**Residue Replacements at a Nanobody Interface with a DUF2283 Domain Protein**

The target is a bacterial protein containing a DUF2283 domain, and the sequence shown may be one domain of it. The binder is a nanobody, a single antibody domain that usually meets its target through three loops, CDR1 to CDR3.

Target sequence: MRITYDPEADALYIALRDVPAVDGIDIEEGVSVDIDKDGHIIGIEILDASERLTPEELVNVSYENLLLAATEVP

Starting binder sequence: QVQLQESGGGLVQAGGSLRLSCKASGITISIFTMTWYRQAPGKERELVALIMPGGLSKTVDSVKGRFTISRDNVQNTVYLEMNNLKPEDTAVYYCNAKLPGTLEEYWGQGTQVTVSS

Computed backbone of the complex, before any changes:
Amino acid sequence: MRITYDPEADALYIALRDVPAVDGIDIEEGVSVDIDKDGHIIGIEILDASERLTPEELVNVSYENLLLAATEVP
Amino acid sequence: QVQLQESGGGLVQAGGSLRLSCKASGITISIFTMTWYRQAPGKERELVALIMPGGLSKTVDSVKGRFTISRDNVQNTVYLEMNNLKPEDTAVYYCNAKLPGTLEEYWGQGTQVTVSS
């Protein structure tokens, strides 16, 4: 999973899978979900990201994988 | 080898129209964010319009209602339809491709648009 913010375009992209998008589904103004040829969600497109998120939210991403935390062995 | 090749520029009178094309080879534009930039002499390059892989698009306020970005994934070509052109639109227009989620980026060589009064 990759997250890219382009400050020149003010566009945020969340790539869930590395496969081609063939279409998009609009969720709200400036936000859509990318789908592959089989209709599976593969990415999220967000325009005007600085109007939706604070500067702290744009800089900071937190990811907690509870499966990995549960399987850690000292 | 990746190539972005712009065409459709030229000299046009104010109020006129042009359609720019950017034909890509070596990449499939359907997975790229395709962007038109422009740079007037003595000015910084500026973003004009973009279209994301899923079809979400944006134009900047200075050209809103006059310029429309679109693409044809079968022809592997992105377009900029420019209407009601003004002398301040005079610039070199560049096609750009960015692969979302990566640093992969390509530029065309540019096409000149000149709008006379």
């Amino acid at each position: 999973m990759r997250i890219t913010y382009d400050p020149e375009a003010d566009a945020l992209y969340i790539a869930l899978r590395d496969v081609p998008a063939v279409d998009g589904i609009d969720i709200e103004e400036g936000v859509s979900v990318d789908i592959d040829k089989d209709g599976h969600i593969i990415g999220i497109e967000i325009l005007d990201a600085s109007e939706r998120l604070t500067p702290e939210e744009l800089v900071n991403v937190s990811y907690e994988n509870l499966l990995l935390a549960a399987t850690e062995v000292p | 080898q990746v190539q972005l090749q712009e065409s459709g520029g030229g000299l046009v009178q104010a109020g006129g129209s042009l359609r720019l094309s950017c034909k890509a080879s070596g990449i499939t534009i359907s997975i790229f964010t395709m962007t038109w930039y422009r740079q007037a002499p003595g000015k910084e390059r500026e973003l004009v319009a973009l279209i994301m892989p899923g079809g979400l698009s944006k134009t900047v306020d200075s050209v809103k209602g006059r310029f429309t970005i679109s693409r044809d994934n079968v022809q592997n070509t992105v377009y900029l339809e420019m209407n009601n052109l003004k002398p301040e639109d005079t610039a070199v227009y560049y096609c750009n491709a960015k692969l979302p989620g990566t640093l992969e980026e390509y530029w065309g060589q540019g096409t000149q648009v000149t709008v006379s009064s």

Residues are numbered sequentially along each chain, not by an antibody scheme. Every structure and every verdict on binding here is computed from a modelled interface, not measured.

The target's site combines strands and loops. Nonpolar residues (Ala9, Ala11, Tyr13, Leu47) lie among acidic ones (Asp6, Glu8, Glu45, Asp48). In the starting model, binder CDR2 covers much of this surface: Leu50, Met52 and Leu56 make nonpolar contacts, Gly54 hydrogen-bonds through its backbone to target Gly24 and Glu45, and Lys58 pairs with target Asp48. From CDR1, Ile31 rests on target Pro20. From CDR3, Lys98 pairs with target Asp6, Pro100 meets target Tyr13, and the backbone of Gly101 bonds to target Thr4. This is the first working design.

1. The mutant bearing Pro53→Tyr and Gly54→Ser is predicted to engage the target less tightly than the working design does, so the latter stands. Both residues sit in CDR2. Pro53 has only slight contact with the target, whereas Gly54 supplies backbone hydrogen bonds to target Gly24 and Glu45. The model places neither new side chain reliably. Added bulk at the glycine may disturb those bonds, but the pair cannot be separated.

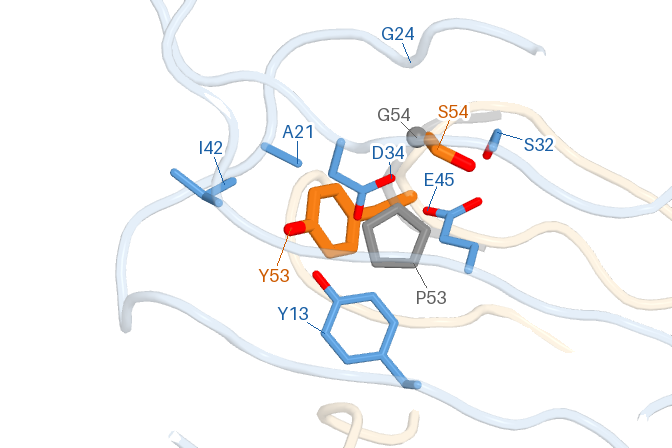
Pro53→Tyr and Gly54→Ser, old side chains gray and new ones orange, near target Ala21, Gly24, Asp34 and Glu45 in blue. Here and below, any dashes link polar atoms that lie close in one sampled model; the text counts only contacts that most of the models share.

2. Swapped into the working design, Leu50→Phe with Gly54→Arg is predicted to impair binding, and neither replacement is kept. In CDR2, Leu50 makes nonpolar contact with target Ala9, and Gly54 holds its backbone bonds. No dependable contacts are modelled for Phe50 or Arg54. Both new side chains are larger, which may be the difficulty, though either could be responsible.

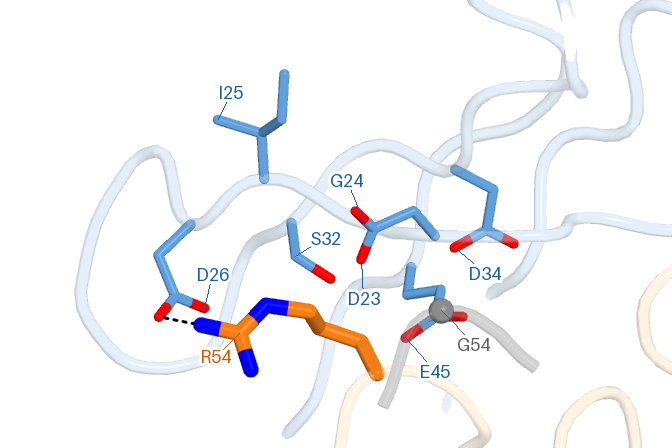
Gly54→Arg beside target Asp23, Gly24, Asp26 and Glu45.

3. In terms of predicted binding, Pro53→Glu with Gly54→Ile is a step backward from the working design, which remains unchanged. The glycine's backbone bonds to target Gly24 and Glu45 are again at stake. Glu53 also brings a negative charge near target Asp34 and Glu45, where repulsion is plausible. The mutant's own contacts are too uncertain to settle the matter.

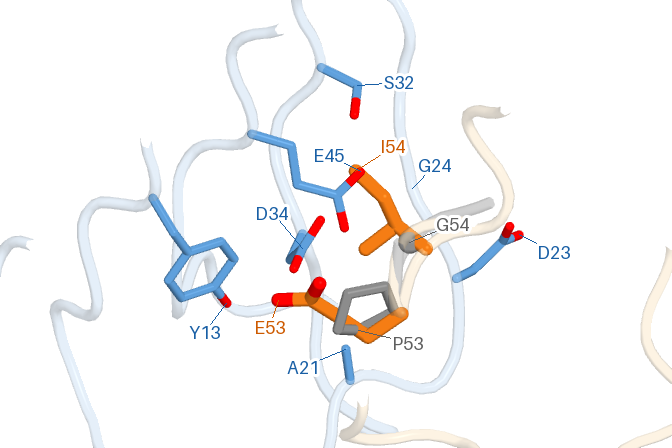
Pro53→Glu and Gly54→Ile near target Ala21, Gly24, Asp34 and Glu45.

4. The mutant bearing Ser30→Ile and Ile31→Val is predicted to engage the target about as tightly as the working design does, and it is not carried forward. In CDR1, Ser30 lies close to target Ala21 with little real contact; Ile30 reaches nonpolar surface on target Ala21 and Val22. Val31 keeps the contact with target Pro20. The extra nonpolar contact brings no predicted gain, and the contacts do not show why.

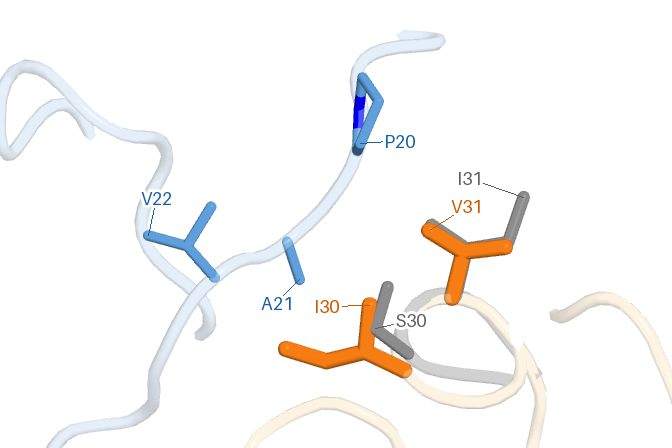
Ser30→Ile and Ile31→Val beside target Pro20, Ala21 and Val22.

5. Swapped into the working design, Leu56→Tyr with Pro100→Thr is predicted to impair binding, so both are dropped. Leu56, in CDR2, nestles against target Gly30, Val31, Glu45 and Leu47; Pro100, in CDR3, meets target Tyr13. Neither new residue has a trustworthy modelled position. Both replacements add polarity where the contacts are largely nonpolar, a possible but unisolated cause.

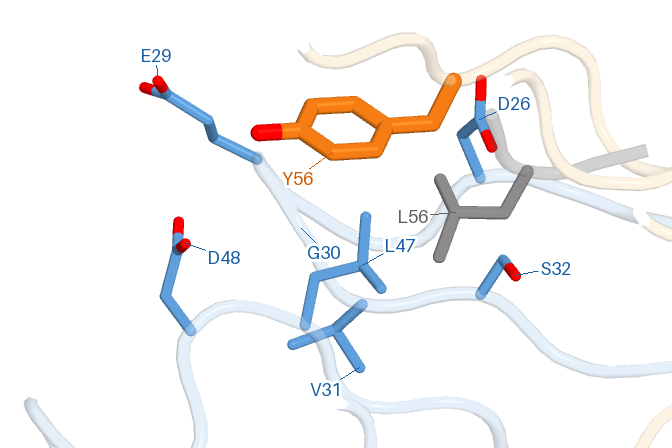
Leu56→Tyr among target Gly30, Val31, Ser32 and Leu47.

6. In terms of predicted binding, Pro53→Val with Gly54→Val is a step backward from the working design, which stays in place. Both new side chains are small and nonpolar, but position 54 still gains bulk where the glycine's backbone bonds to target Gly24 and Glu45. That may be enough to disturb the fit. The model gives no firm replacement contacts, and the share of each change is unknown.

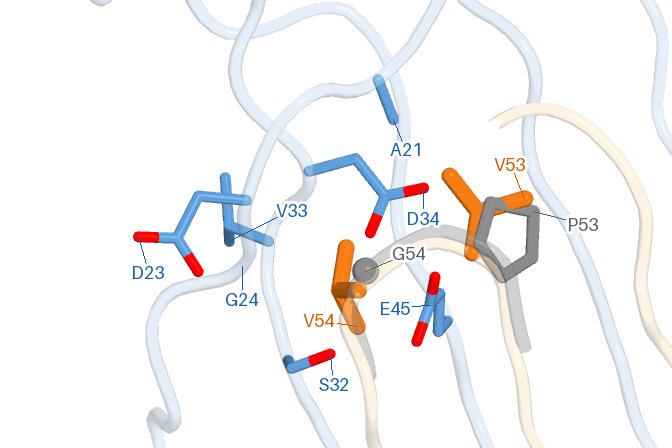
Pro53→Val and Gly54→Val near target Ala21, Gly24, Asp34 and Glu45.

7. The mutant bearing Lys58→Glu and Gly101→Met is predicted to engage the target less tightly than the working design does, and is set aside. Lys58, in CDR2, forms a salt bridge with target Asp48, hydrogen-bonds to the backbone of target Ala9 and lies along target Leu47. Glutamate reverses the charge, so attraction to Asp48 probably becomes repulsion. In CDR3, Gly101 offers a backbone bond to target Thr4; the effect of Met101 there cannot be read separately.

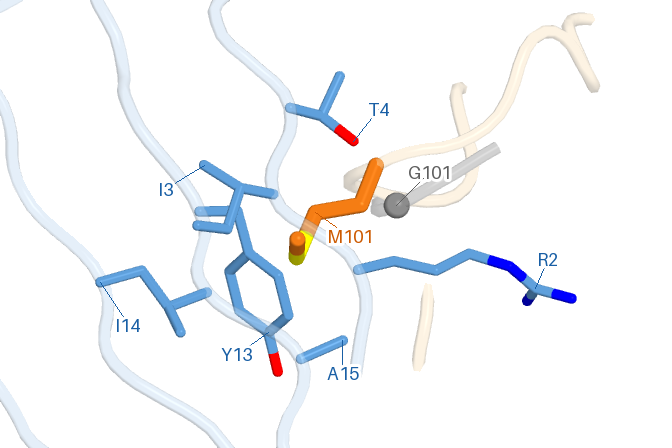
Gly101→Met near target Arg2, Thr4, Tyr13 and Ala15.

8. Swapped into the working design, Pro53→Asp with Leu56→Val is predicted to impair binding, and the working design is retained. Val56 remains nonpolar but is smaller than the leucine that fills space against target Gly30, Val31, Glu45 and Leu47. Asp53 adds negative charge near target Asp34 and Glu45, a likely source of repulsion. With no reliable contacts for the mutant, blame cannot be divided.

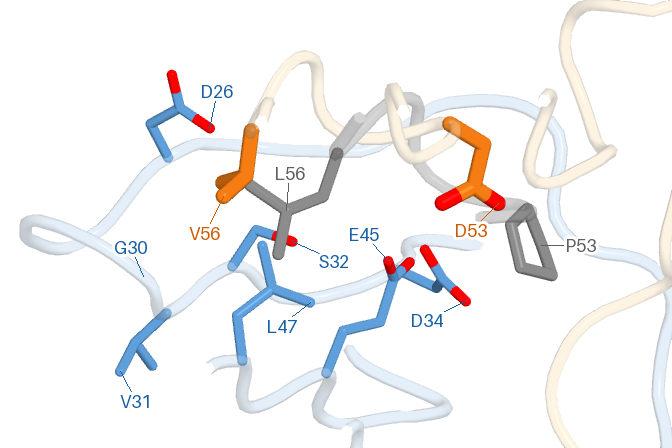
Pro53→Asp and Leu56→Val near target Val31, Asp34, Glu45 and Leu47.

9. In terms of predicted binding, Leu56→Phe with Thr102→Tyr is a step backward from the working design, and neither replacement is adopted. Phe56 is nonpolar like leucine, but larger and aromatic, so it may not suit the same space. Thr102, in CDR3, has only marginal contact with target Arg2 and Thr4. Neither aromatic residue is placed with confidence, and the two effects remain tangled.

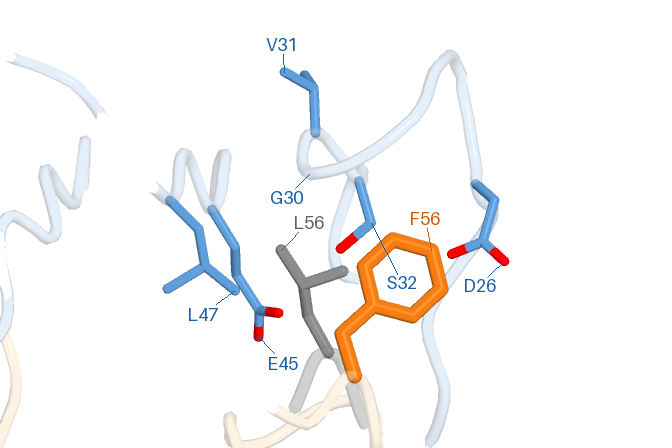
Leu56→Phe beside target Gly30, Val31, Glu45 and Leu47.

10. The mutant bearing Pro53→Asn and Gly54→Tyr is predicted to engage the target less tightly than the working design does, so nothing changes. Asn53 is polar and uncharged, while Tyr54 puts a large aromatic group where the glycine makes its backbone bonds to target Gly24 and Glu45. That bulk is a plausible cause, but the modelled contacts are not firm enough to confirm it.

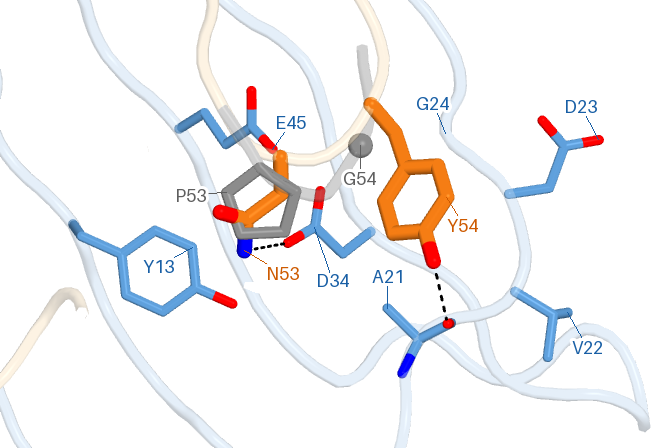
Pro53→Asn and Gly54→Tyr near target Ala21, Gly24, Asp34 and Glu45.

11. Swapped into the working design, Pro53→Thr with Leu56→Ala is predicted to leave binding about the same, and the working design is kept. Thr53 hydrogen-bonds to target Asp34. Ala56 gives up leucine's nonpolar contacts, while its backbone bonds to target Asp26. The whole binder also shifts: Ile31 moves from target Pro20 to Val22, and Gly101 loses its bond to target Thr4. Gains and losses may roughly cancel.

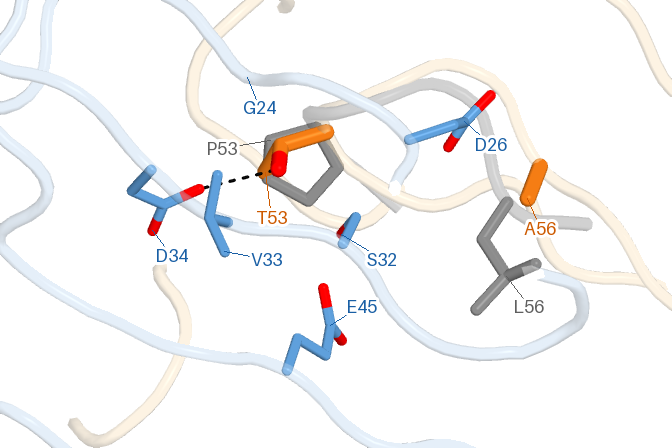
Pro53→Thr and Leu56→Ala near target Gly24, Asp26, Asp34 and Glu45.

12. In terms of predicted binding, Ile31→Arg with Pro100→Val is an improvement over the working design, and both replacements are carried forward. Ile31 touches only target Pro20. Arg31 keeps that contact, adds target Val19, and forms a salt bridge and a hydrogen bond with target Asp18, also bonding to that residue's backbone. Val100 still meets target Tyr13. The new opposite-charge pairing is the likeliest contributor, though the replacements are not tested apart.

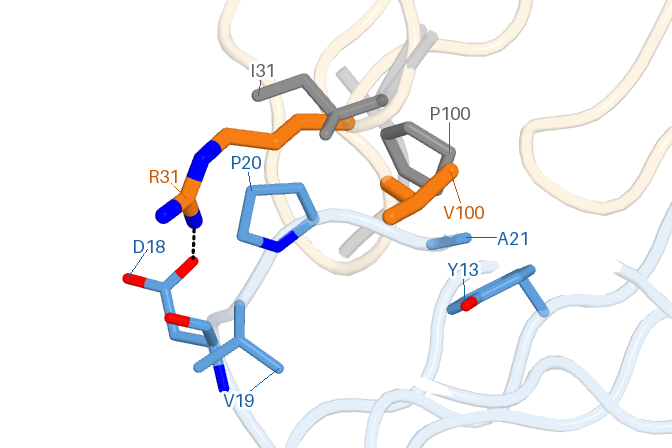
Ile31→Arg and Pro100→Val near target Tyr13, Asp18, Val19 and Pro20.

13. The mutant bearing Leu50→Arg and Lys58→Ser is predicted to engage the target far less tightly than the working design does, and is rejected. Arg50 puts charge where leucine meets target Ala9. Ser58 is short and uncharged, so it cannot form lysine's salt bridge with target Asp48. That lost pairing probably matters, but the model offers no sound contacts for either residue, and their shares are unknown.

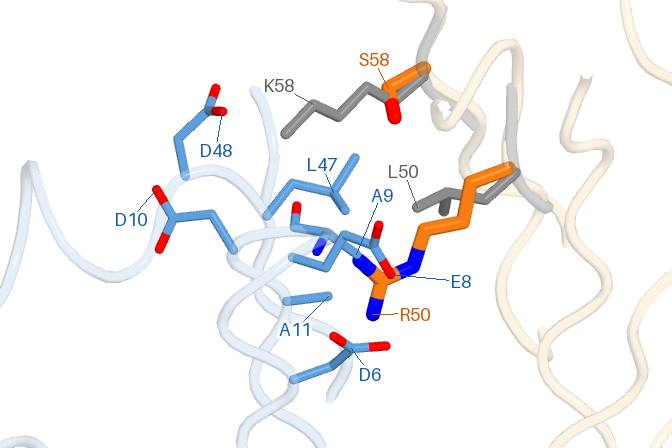
Leu50→Arg and Lys58→Ser near target Glu8, Ala9, Leu47 and Asp48.

14. Swapped into the working design, Ser30→Gly with Gly55→Arg is predicted to boost binding, and both become part of it. Gly30 preserves the backbone bond that Ser30 makes with target Ala21. Gly55, in CDR2, has only faint contact with target Glu45; Arg55 forms salt bridges with target Asp23 and Asp26 and bonds to the backbone of target Gly24. Opposite charges are the likely advantage, even though neighboring Gly54 loses its own bond to Gly24.

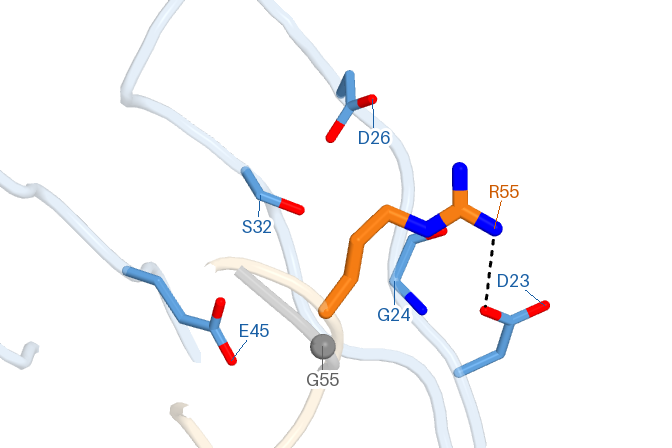
Gly55→Arg among target Asp23, Gly24, Asp26 and Glu45.

15. In terms of predicted binding, Gly30→Pro with Gly101→Tyr is an improvement over the working design, and both are carried forward. Pro30 retains the backbone bond with target Ala21. Tyr101 exchanges the glycine's backbone bond to target Thr4 for one to target Arg2, and its side chain covers target Arg2, Ala15 and Asp18. Val100 now bonds to Thr4 through its backbone, and Lys98 also pairs with target Glu8. The larger aromatic surface may help, but the pair is not separated.

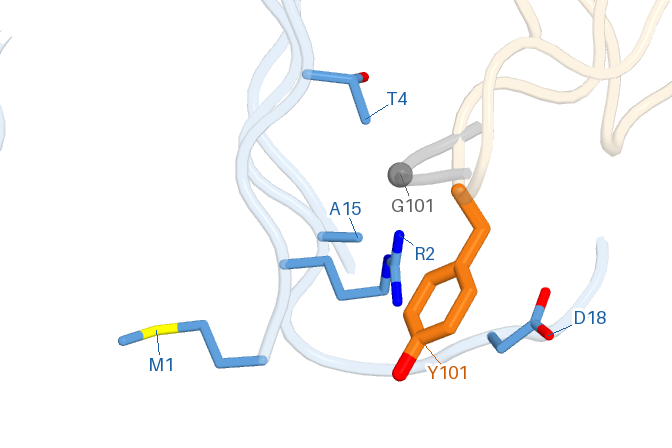
Gly101→Tyr beside target Arg2, Thr4, Ala15 and Asp18.

16. The mutant bearing Leu56→Ala and Val100→Thr is predicted to engage the target less tightly than the working design does, so neither is kept. Ala56 retains contact with target Glu45 and Leu47 but loses target Gly30 and Val31, as expected of a smaller side chain. Thr100 keeps both its backbone bond to target Thr4 and its contact with Tyr13. The reduced contact at position 56 is a plausible cause, not an isolated one.

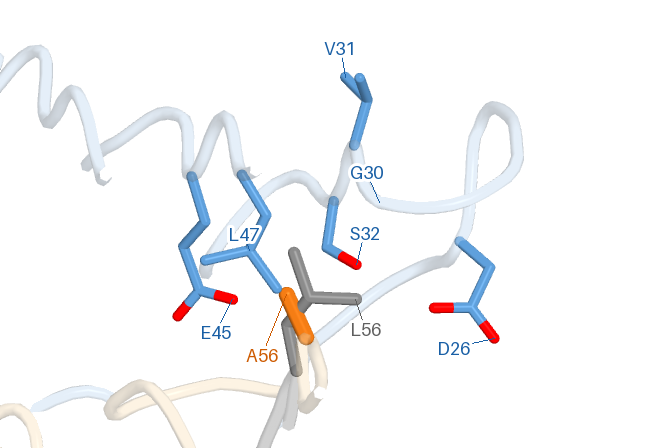
Leu56→Ala beside target Gly30, Val31, Glu45 and Leu47.

17. Swapped into the working design, Arg31→Ile with Pro53→Ser is predicted to impair binding, and the working design stands. Ile31 keeps target Pro20 but loses the salt bridge with target Asp18 and the contact with Val19. Ser53 gains hydrogen bonds to target Asp34 and Glu45, which evidently do not compensate. Losing the charge pairing is a reasonable explanation, although backbone bonds from Pro30 and Tyr101 disappear too.

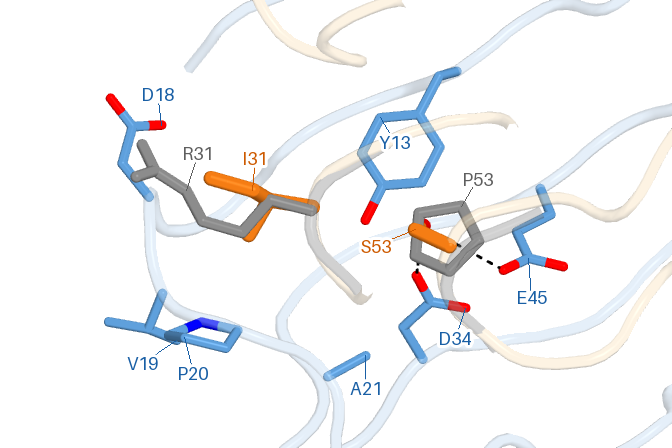
Arg31→Ile and Pro53→Ser near target Asp18, Pro20, Asp34 and Glu45.

The best design overall is the one reached with Gly30→Pro and Gly101→Tyr. Relative to the start it carries Ser30→Pro, Ile31→Arg, Gly55→Arg, Pro100→Val and Gly101→Tyr, and its predicted binding is far better.

Final binder sequence: QVQLQESGGGLVQAGGSLRLSCKASGITIPRFTMTWYRQAPGKERELVALIMPGRLSKTVDSVKGRFTISRDNVQNTVYLEMNNLKPEDTAVYYCNAKLVYTLEEYWGQGTQVTVSS

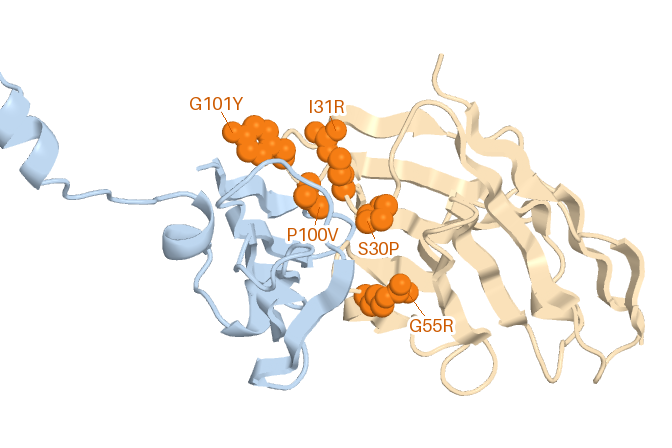
The whole final complex, with the target pale blue, the binder pale orange, and side chains that differ from the start shown as orange spheres.

What does this target want from a binder? The predictions favor positive charge facing its acidic residues: Arg31 toward target Asp18, Arg55 toward Asp23 and Asp26, Lys58 toward Asp48, and Lys98 toward Asp6 and Glu8. Replacing Lys58 with glutamate or serine accompanies weaker predicted binding, though always alongside another change.

Between these charges, the predictions favor nonpolar side chains of the right size. Leucine is the safest choice at position 56: tyrosine, valine and phenylalanine all appear in weaker mutants, while alanine appears once in an equal one and once in a weaker one. Leu50 suits target Ala9 better than phenylalanine or arginine appears to, and valine at position 100 serves well against target Tyr13. At position 101, tyrosine adds useful contact in the final design, whereas methionine appears only in a weaker mutant, paired with the loss of Lys58.

Position 54 is best left as glycine, since every larger residue tried there accompanies weaker predicted binding. Position 53 offers little: even new hydrogen bonds from threonine or serine bring no predicted gain, and acidic residues there risk repulsion. Because replacements were made in pairs, these remain lessons about likely contributions, not proven effects of single residues.